The target is the sulfur carrier protein ThiS from Streptomyces: MNVPLNVPPVNTPAADAPPAAGPQVRVSVNGEPRGIAPGTTLDVLVTGFTSAPSGVAAAVNETVVPRGFWPRTALADGDRVEILTAVQGG

The starting nanobody, numbered sequentially along its chain, is: EVQLVESGGGLVQPGGSLTLSCAASGFTLSSDFIAWYRQAPGKKRELVAGIIEGDDRAYMDSVKGRFTISRDNAKNSVYLQMNSLRAEDTAVYYCATPESGGDYNVEGGALLWGQGTLVTVSS

The predicted pose of the binder on its target:
């Protein structure tokens, strides 16, 4: 039995980029590129950088972000994040 | 006339030391965050060291063990002791703190910056 084929639309070359693998937002952390999930906030990024956010300061694009605002500071593509950590003995 | 004034920059050989000073006038340095930034030629300004909440001292990895931040409340000043200087430490150094009067809200918020002091590390 011959089945009529549904002719799919002709694929447009190169204009149809495949979905990107991995994280969709790119930032830098202390000068190093880092991919993060969309909607990641600064508190999440800091927690991933250090396990206990005591003795930690953070800035985004040269703006210091007080600790109380980290959970409300969403990171965008191209953001530069500096994370300082205390010098601890032992 | 609220301002921060950096001083102590200069020409120094690799391996040398400098102490930078930052004096506040027109307000009291009382913020939970006081920091040194630097800007090398052709680069964006970067955070180097800070006095943070709880009076802890925090540093970028590249300067840990070489730089020490401190404050002297009686002189309304903060300092950066820089030891074992390298060519890549060449930059204009700025001190910065959130403006007096409430920087919990940093949306569009401002840091008060000094004019900077040049450090050149060259043999």
């Amino acid at each position: 039995m011959n089945v009529p084929l549904n002719v799919p639309p002709v694929n447009t070359p190169a204009a149809d980029a495949p979905p990107a693998a991995g994280p969709q937002v790119r930032v830098s952390v202390n000068g190093e590129p880092r991919g993060i999930a969309p909607g990641t906030t600064l508190d999440v990024l800091v927690t991933g950088f250090t396990s206990a956010p005591s003795g930690v300061a953070a800035a985004v694009n040269e703006t210091v972000v007080p600790r109380g605002f980290w959970p409300r500071t969403a990171l965008a593509d191209g953001d530069r994040v500096e994370i300082l950590t205390a010098v601890q003995g032992g | 006339e609220v301002q921060l004034v950096e001083s102590g920059g200069g020409l120094v050989q690799p391996g040398g030391s400098l102490t930078l000073s930052c004096a506040a006038s027109g307000f009291t340095l009382s913020s939970d965050f006081i920091a040194w930034y630097r800007q090398a030629p052709g680069k964006k300004r970067e955070l180097v060291a800070g006095i943070i909440e709880g009076d802890d001292r925090a540093y970028m990895d590249s300067v840990k063990g070489r730089f020490t931040i401190s404050r002297d409340n009686a002189k309304n000043s903060v300092y950066l002791q820089m030891n074992s200087l390298r060519a890549e430490d060449t930059a204009v150094y700025y001190c910065a703190t959130p403006e007096s009067g409430g920087d919990y809200n940093v949306e569009g918020g401002a840091l008060l910056w000094g004019q900077g002091t040049l450090v050149t590390v060259s043999s």

All structures and outcomes here are computed predictions, and none has been checked by experiment.

Problem: The starting nanobody is the first template. Its CDR3 residue L111 rests against target E62 and V64. What does L111A do?

Solution: The variant ranks worse, so leucine stays. The calculation cannot place this binder reliably, but alanine is probably too short to cover the same surface.

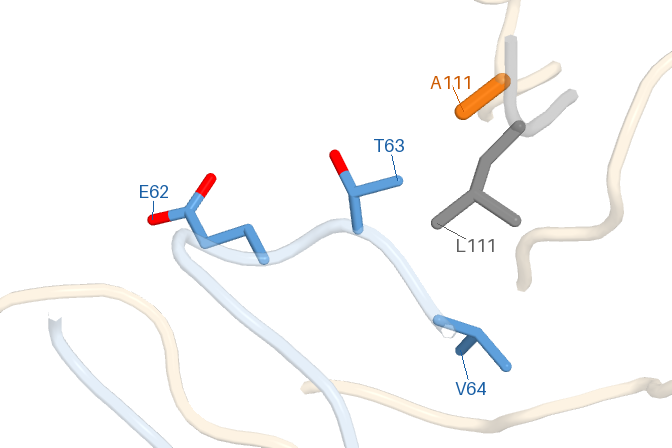
L111A beside target E62, T63 and V64, with the old side chain gray, the new one orange and target residues blue. The close-ups each come from a single predicted structure, whose polar contacts are dashed; only those that persist from model to model count as bonds in the text.

Problem: Binder Y104, in CDR3, lies against target F69. How does Y104G fare?

Solution: It ranks better and becomes the template. G104 has no lasting contact with the target, and binder K44 leaves target R80, but binder G109 gains a backbone hydrogen bond with target V64. Removing the ring may let the loop settle along the target's backbone.

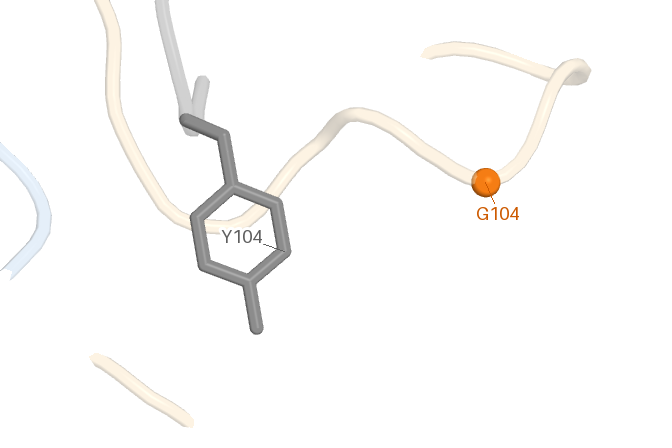
Y104G, with the old binder laid onto the new pose and no target residue near enough to draw.

Problem: G50, in the binder's CDR2, only grazes target L84. What happens when G50A adds a methyl group?

Solution: The calculation strongly disfavors it and finds no dependable binding arrangement. Glycine is kept. There may be no room for a side chain so close to L84, or the binder's backbone may need glycine here.

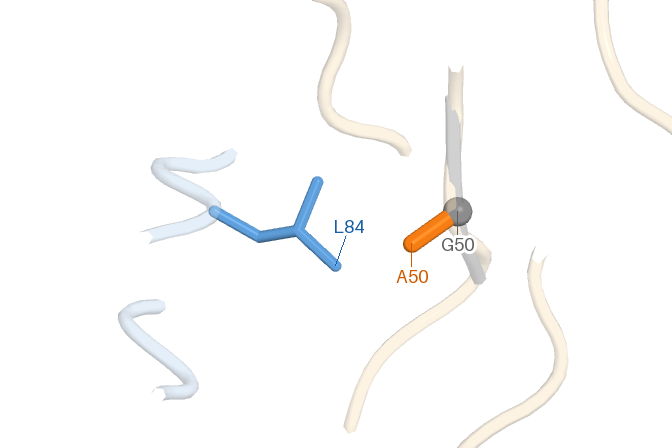
G50A near target L84, with the variant laid onto the earlier design's pose.

Problem: Binder R57 in CDR2 shares a backbone hydrogen bond with target V87, while binder A110 in CDR3 brushes target E62 and T63. How do R57T and A110D fare together?

Solution: The pair scores far below the template, with no reliable placement, and is dropped. Aspartate could repel E62, and branched threonine could disturb the backbone pairing with V87. This step cannot separate the two effects.

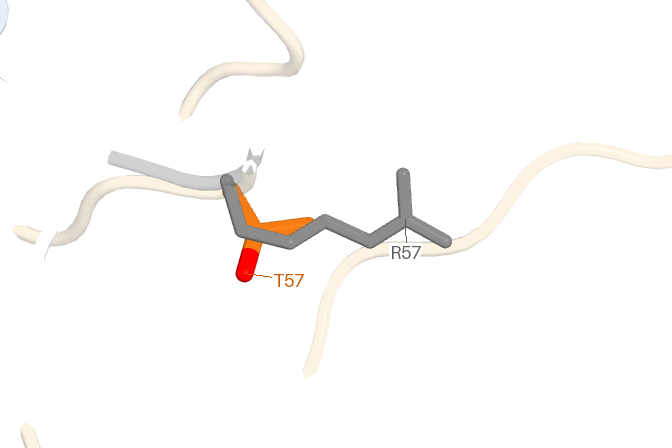
R57T, with no target residue near enough to draw.

Problem: In CDR3, binder G109 hydrogen-bonds to target V64, backbone to backbone. What follows from G109I?

Solution: The variant is predicted to bind more weakly, and the template stands. I109 keeps the bond and adds packing against target P66. However, binder P98 loses contact with V64, and binder L111 loses its backbone hydrogen bond with target E62. Isoleucine branches close to the backbone and may pull the surrounding loop out of position.

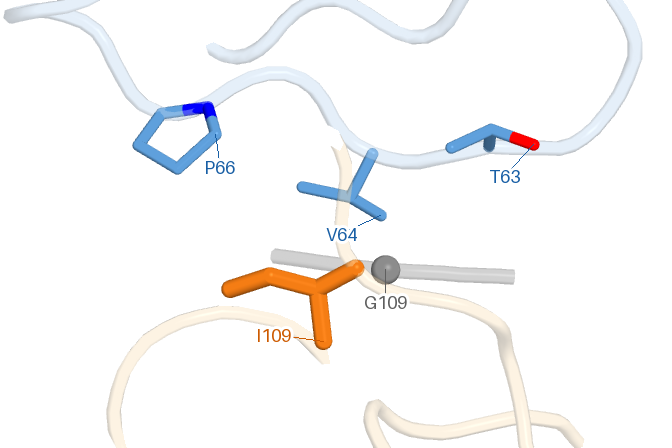
G109I with target T63, V64 and P66.

Problem: The binder's CDR1 residue F33 sits on target A57, V64 and L84, and its A110 lightly meets target E62 and T63. What is the effect of F33L with A110K?

Solution: This step ranks far worse, and neither mutation is kept. No trustworthy complex emerges. Leucine may underfill the hydrophobic patch, or lysine may fit poorly despite the negative charge on E62; either or both could be responsible.

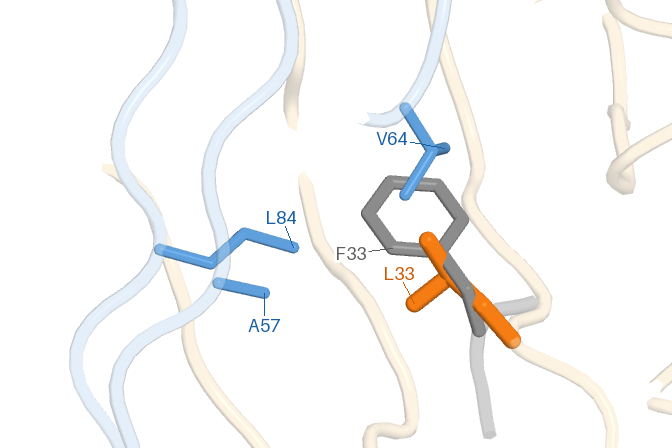
F33L with target A57, V64 and L84, the variant laid onto the earlier design's pose.

Problem: Binder G108, in CDR3, makes only glancing contact with target V64 and P66. Where does G108I rank?

Solution: It scores below the template and is set aside. I108 packs against target P66 and F69, but binder L111 loses its backbone bond with target E62. The added hydrophobic contact seems to come at the expense of the loop's fit.

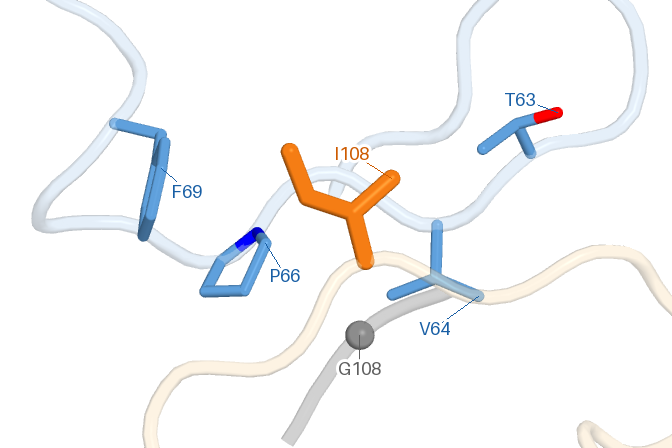
G108I with target T63, V64, P66 and F69.

Problem: Binder Y59 in CDR2 leans on target V87, and binder A110 skims target E62 and T63. What do Y59F and A110P do together?

Solution: The calculation favors the pair, and both enter the template. F59 still lies against V87, and P110 remains at the edge of E62 and T63, so the contacts do not explain the gain. Proline may steady CDR3, or losing the hydroxyl may suit the nonpolar valine, but neither mutation is tested alone.

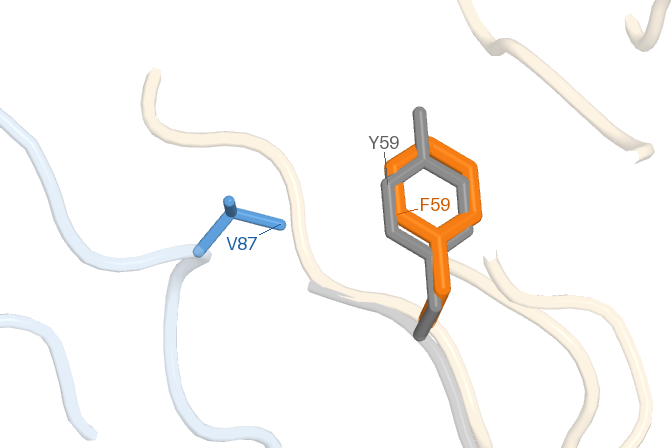
Y59F beside target V87.

Problem: In the new template, binder G108 still just reaches target V64 and P66. How does the long, charged side chain of G108K fare?

Solution: Predicted binding is much weaker, so glycine remains. K108 does lie along target V65 and P66. These nonpolar side chains offer its charge no partner, and the loop may also miss the flexibility of glycine.

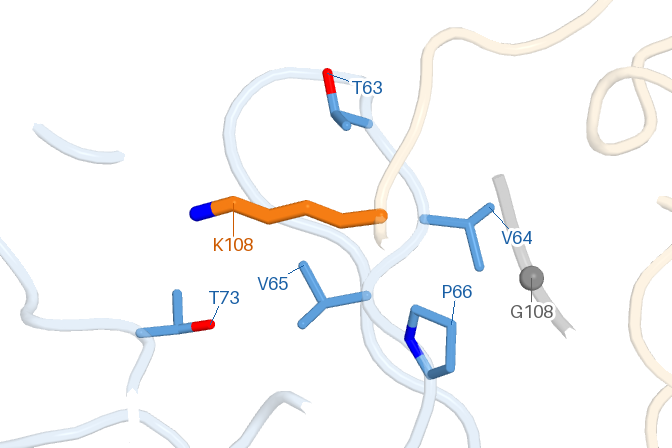
G108K with target T63, V64, V65, P66 and T73, the old binder laid onto the new pose.

Problem: Methionine is uncharged and unbranched. What does G108M do at the same binder position, on the fringe of target V64 and P66?

Solution: It ranks far worse and is discarded. M108 contacts target P66 and F69, as isoleucine does. Branched, charged and flexible nonpolar side chains all add contact here and all lose ground, which suggests that the loop needs a shape best supplied by glycine.

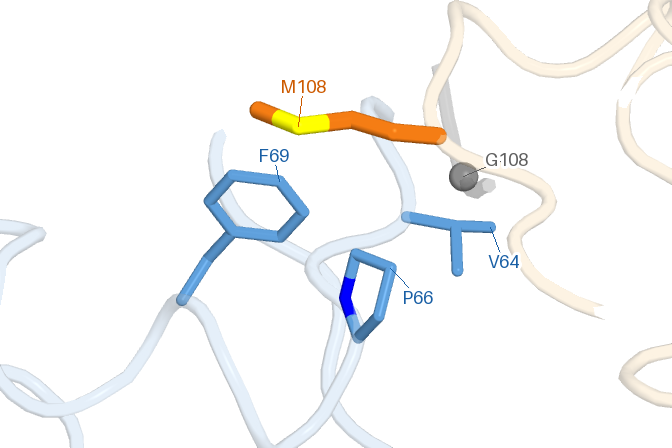
G108M with target V64, P66 and F69.

Problem: Binder G109 holds target V64 through a backbone hydrogen bond. What happens when G109Y places an aromatic ring there?

Solution: The variant is predicted to bind more tightly and takes over as the template. Y109 preserves the bond and rests against target P66, without the losses elsewhere seen with isoleucine. Aromatic rings often pack well on proline, and tyrosine may reach it without straining the backbone.

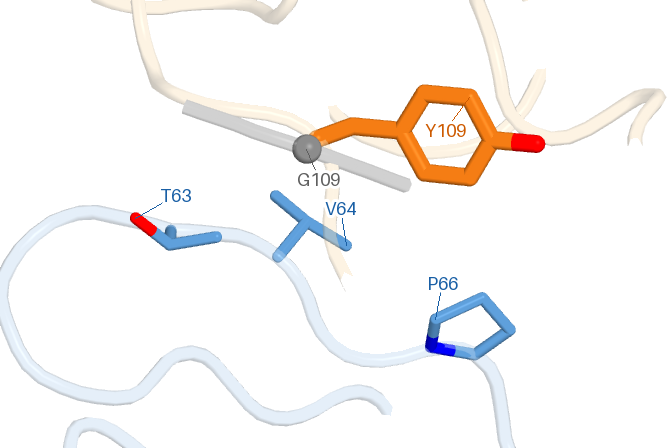
G109Y with target T63, V64 and P66.

Problem: Binder F33 covers target A57, V64 and L84, while binder V106 in CDR3 brushes target P66 and F69. How does the calculation treat F33Y with V106I?

Solution: It strongly disfavors them, and the template is unchanged. The binder's position becomes uncertain. A hydroxyl buried in the hydrophobic patch would be costly, but the larger residue at 106 could also crowd CDR3, so the cause stays open.

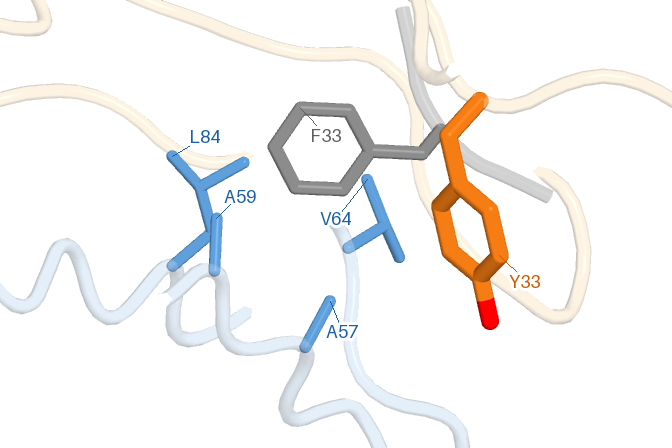
F33Y with target A57, A59, V64 and L84, the variant laid onto the earlier design's pose.

Problem: The ring of binder F59 lies against target V87. What does F59I change?

Solution: The variant ranks about the same, and the template keeps F59. I59 makes no persistent target contact, but binder F33 now reaches target A59 and binder I52 reaches target A86. These gains may offset the lost packing on V87.

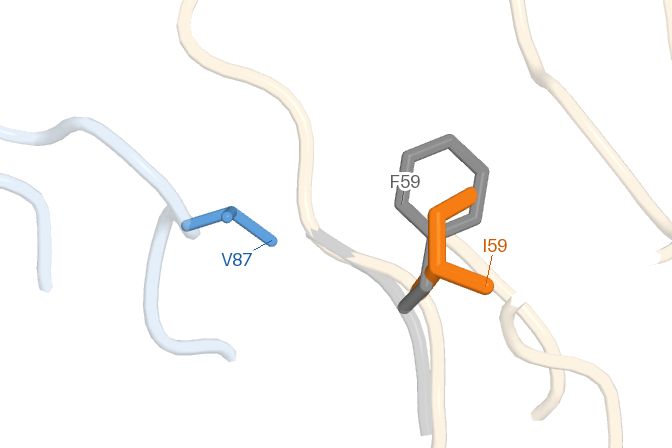
F59I beside target V87.

Problem: Binder P110 has only slight contact with target E62 and T63. What is the result of P110Y?

Solution: It scores far below the template, so proline stays. Y110 merely grazes T63 and no longer reaches E62. The large ring gains no packing, and the loop probably loses the restraint that proline provides.

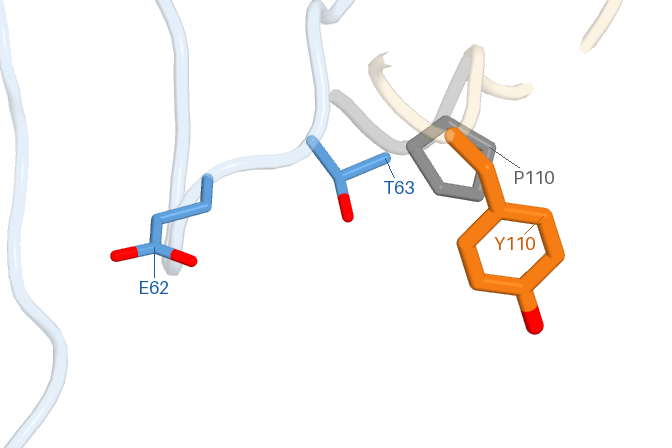
P110Y with target E62 and T63.

Problem: Binder I52, in CDR2, nestles against target G55, V56, A57 and L84. Binder L111 contacts target E62 and V64 and shares a backbone hydrogen bond with E62. How do I52T and L111V fare together?

Solution: They rank far worse, yield no convincing arrangement and are not carried forward. Threonine brings polarity to a nonpolar surface, while valine shortens the reach at 111. The latter echoes L111A, though this step cannot assign the loss to either mutation.

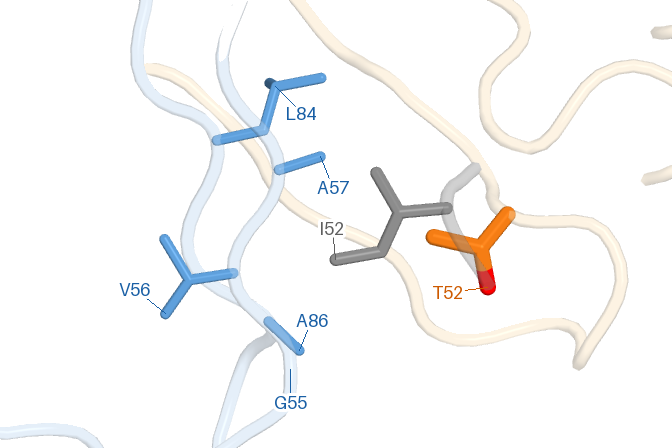
I52T with target G55, V56, A57, L84 and A86, the variant laid onto the earlier design's pose.

Problem: Binder G50 lies just within reach of target L84. What comes of giving it a hydrophobic ring with G50F?

Solution: The variant is predicted to bind far more weakly, and glycine is retained. The binder cannot be positioned with any certainty. Since small alanine and large phenylalanine both do so poorly, this site probably tolerates little beyond glycine.

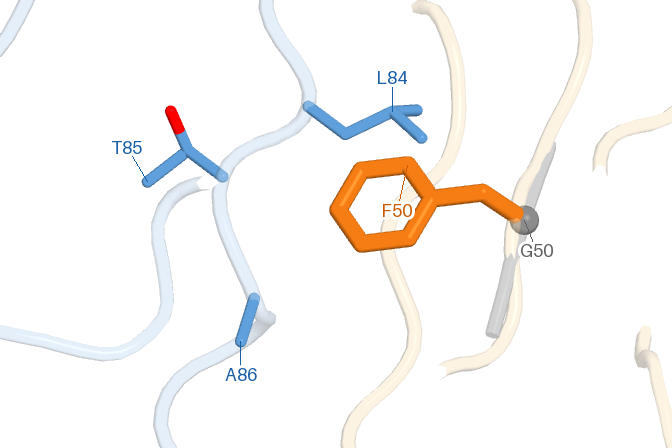
G50F with target L84, T85 and A86, the variant laid onto the earlier design's pose.

Problem: Binder Y109 bonds to the backbone of target V64 and rests on target P66. How does Y109I compare?

Solution: The calculation disfavors it, leaving tyrosine in place. I109 keeps the backbone bond but loses the packing on P66. Isoleucine thus ranks below both glycine and tyrosine, in different templates, suggesting that shape matters more here than hydrophobic bulk.

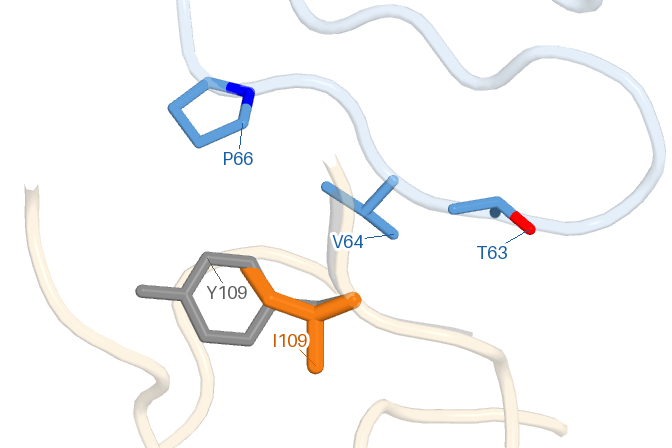
Y109I with target T63, V64 and P66.

The best design overall carries Y59F, Y104G, G109Y and A110P. It ranks far better than the start, and its interface is predicted with moderate confidence. Its sequence is: EVQLVESGGGLVQPGGSLTLSCAASGFTLSSDFIAWYRQAPGKKRELVAGIIEGDDRAFMDSVKGRFTISRDNAKNSVYLQMNSLRAEDTAVYYCATPESGGDGNVEGYPLLWGQGTLVTVSS

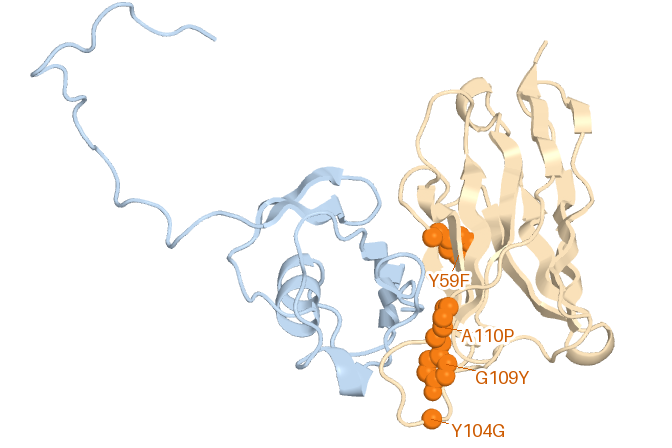
The whole final complex, with the target pale blue, the binder pale orange and the side chains that differ from the start as orange spheres.

The predictions favor a binder that covers the target's hydrophobic patch at A57, V64 and L84 with sizeable nonpolar side chains. Binder F33, I52 and L111 do this, and every variant that shrinks them or makes them more polar ranks worse, although only L111 is tested alone. Backbone hydrogen bonds join binder R57 to target V87, binder Y109 to target V64 and binder L111 to target E62. The binder's framework, untested by mutation, meets the target's acidic residues: R45 forms a salt bridge and W113 a hydrogen bond with target E62, while binder Y37 hydrogen-bonds to target E82.

In CDR3, the calculation prefers glycine at 104 and 108, tyrosine at 109 against target P66, and proline at 110, which arrives together with F59. Binder position 59 accepts phenylalanine or isoleucine about equally. The predictions argue against side chains at binder 50 and 108, isoleucine at 109 and tyrosine at 110, and less directly against charge at 110. Extra packing appears to help only when it preserves the loop's shape and its backbone pairing with the target.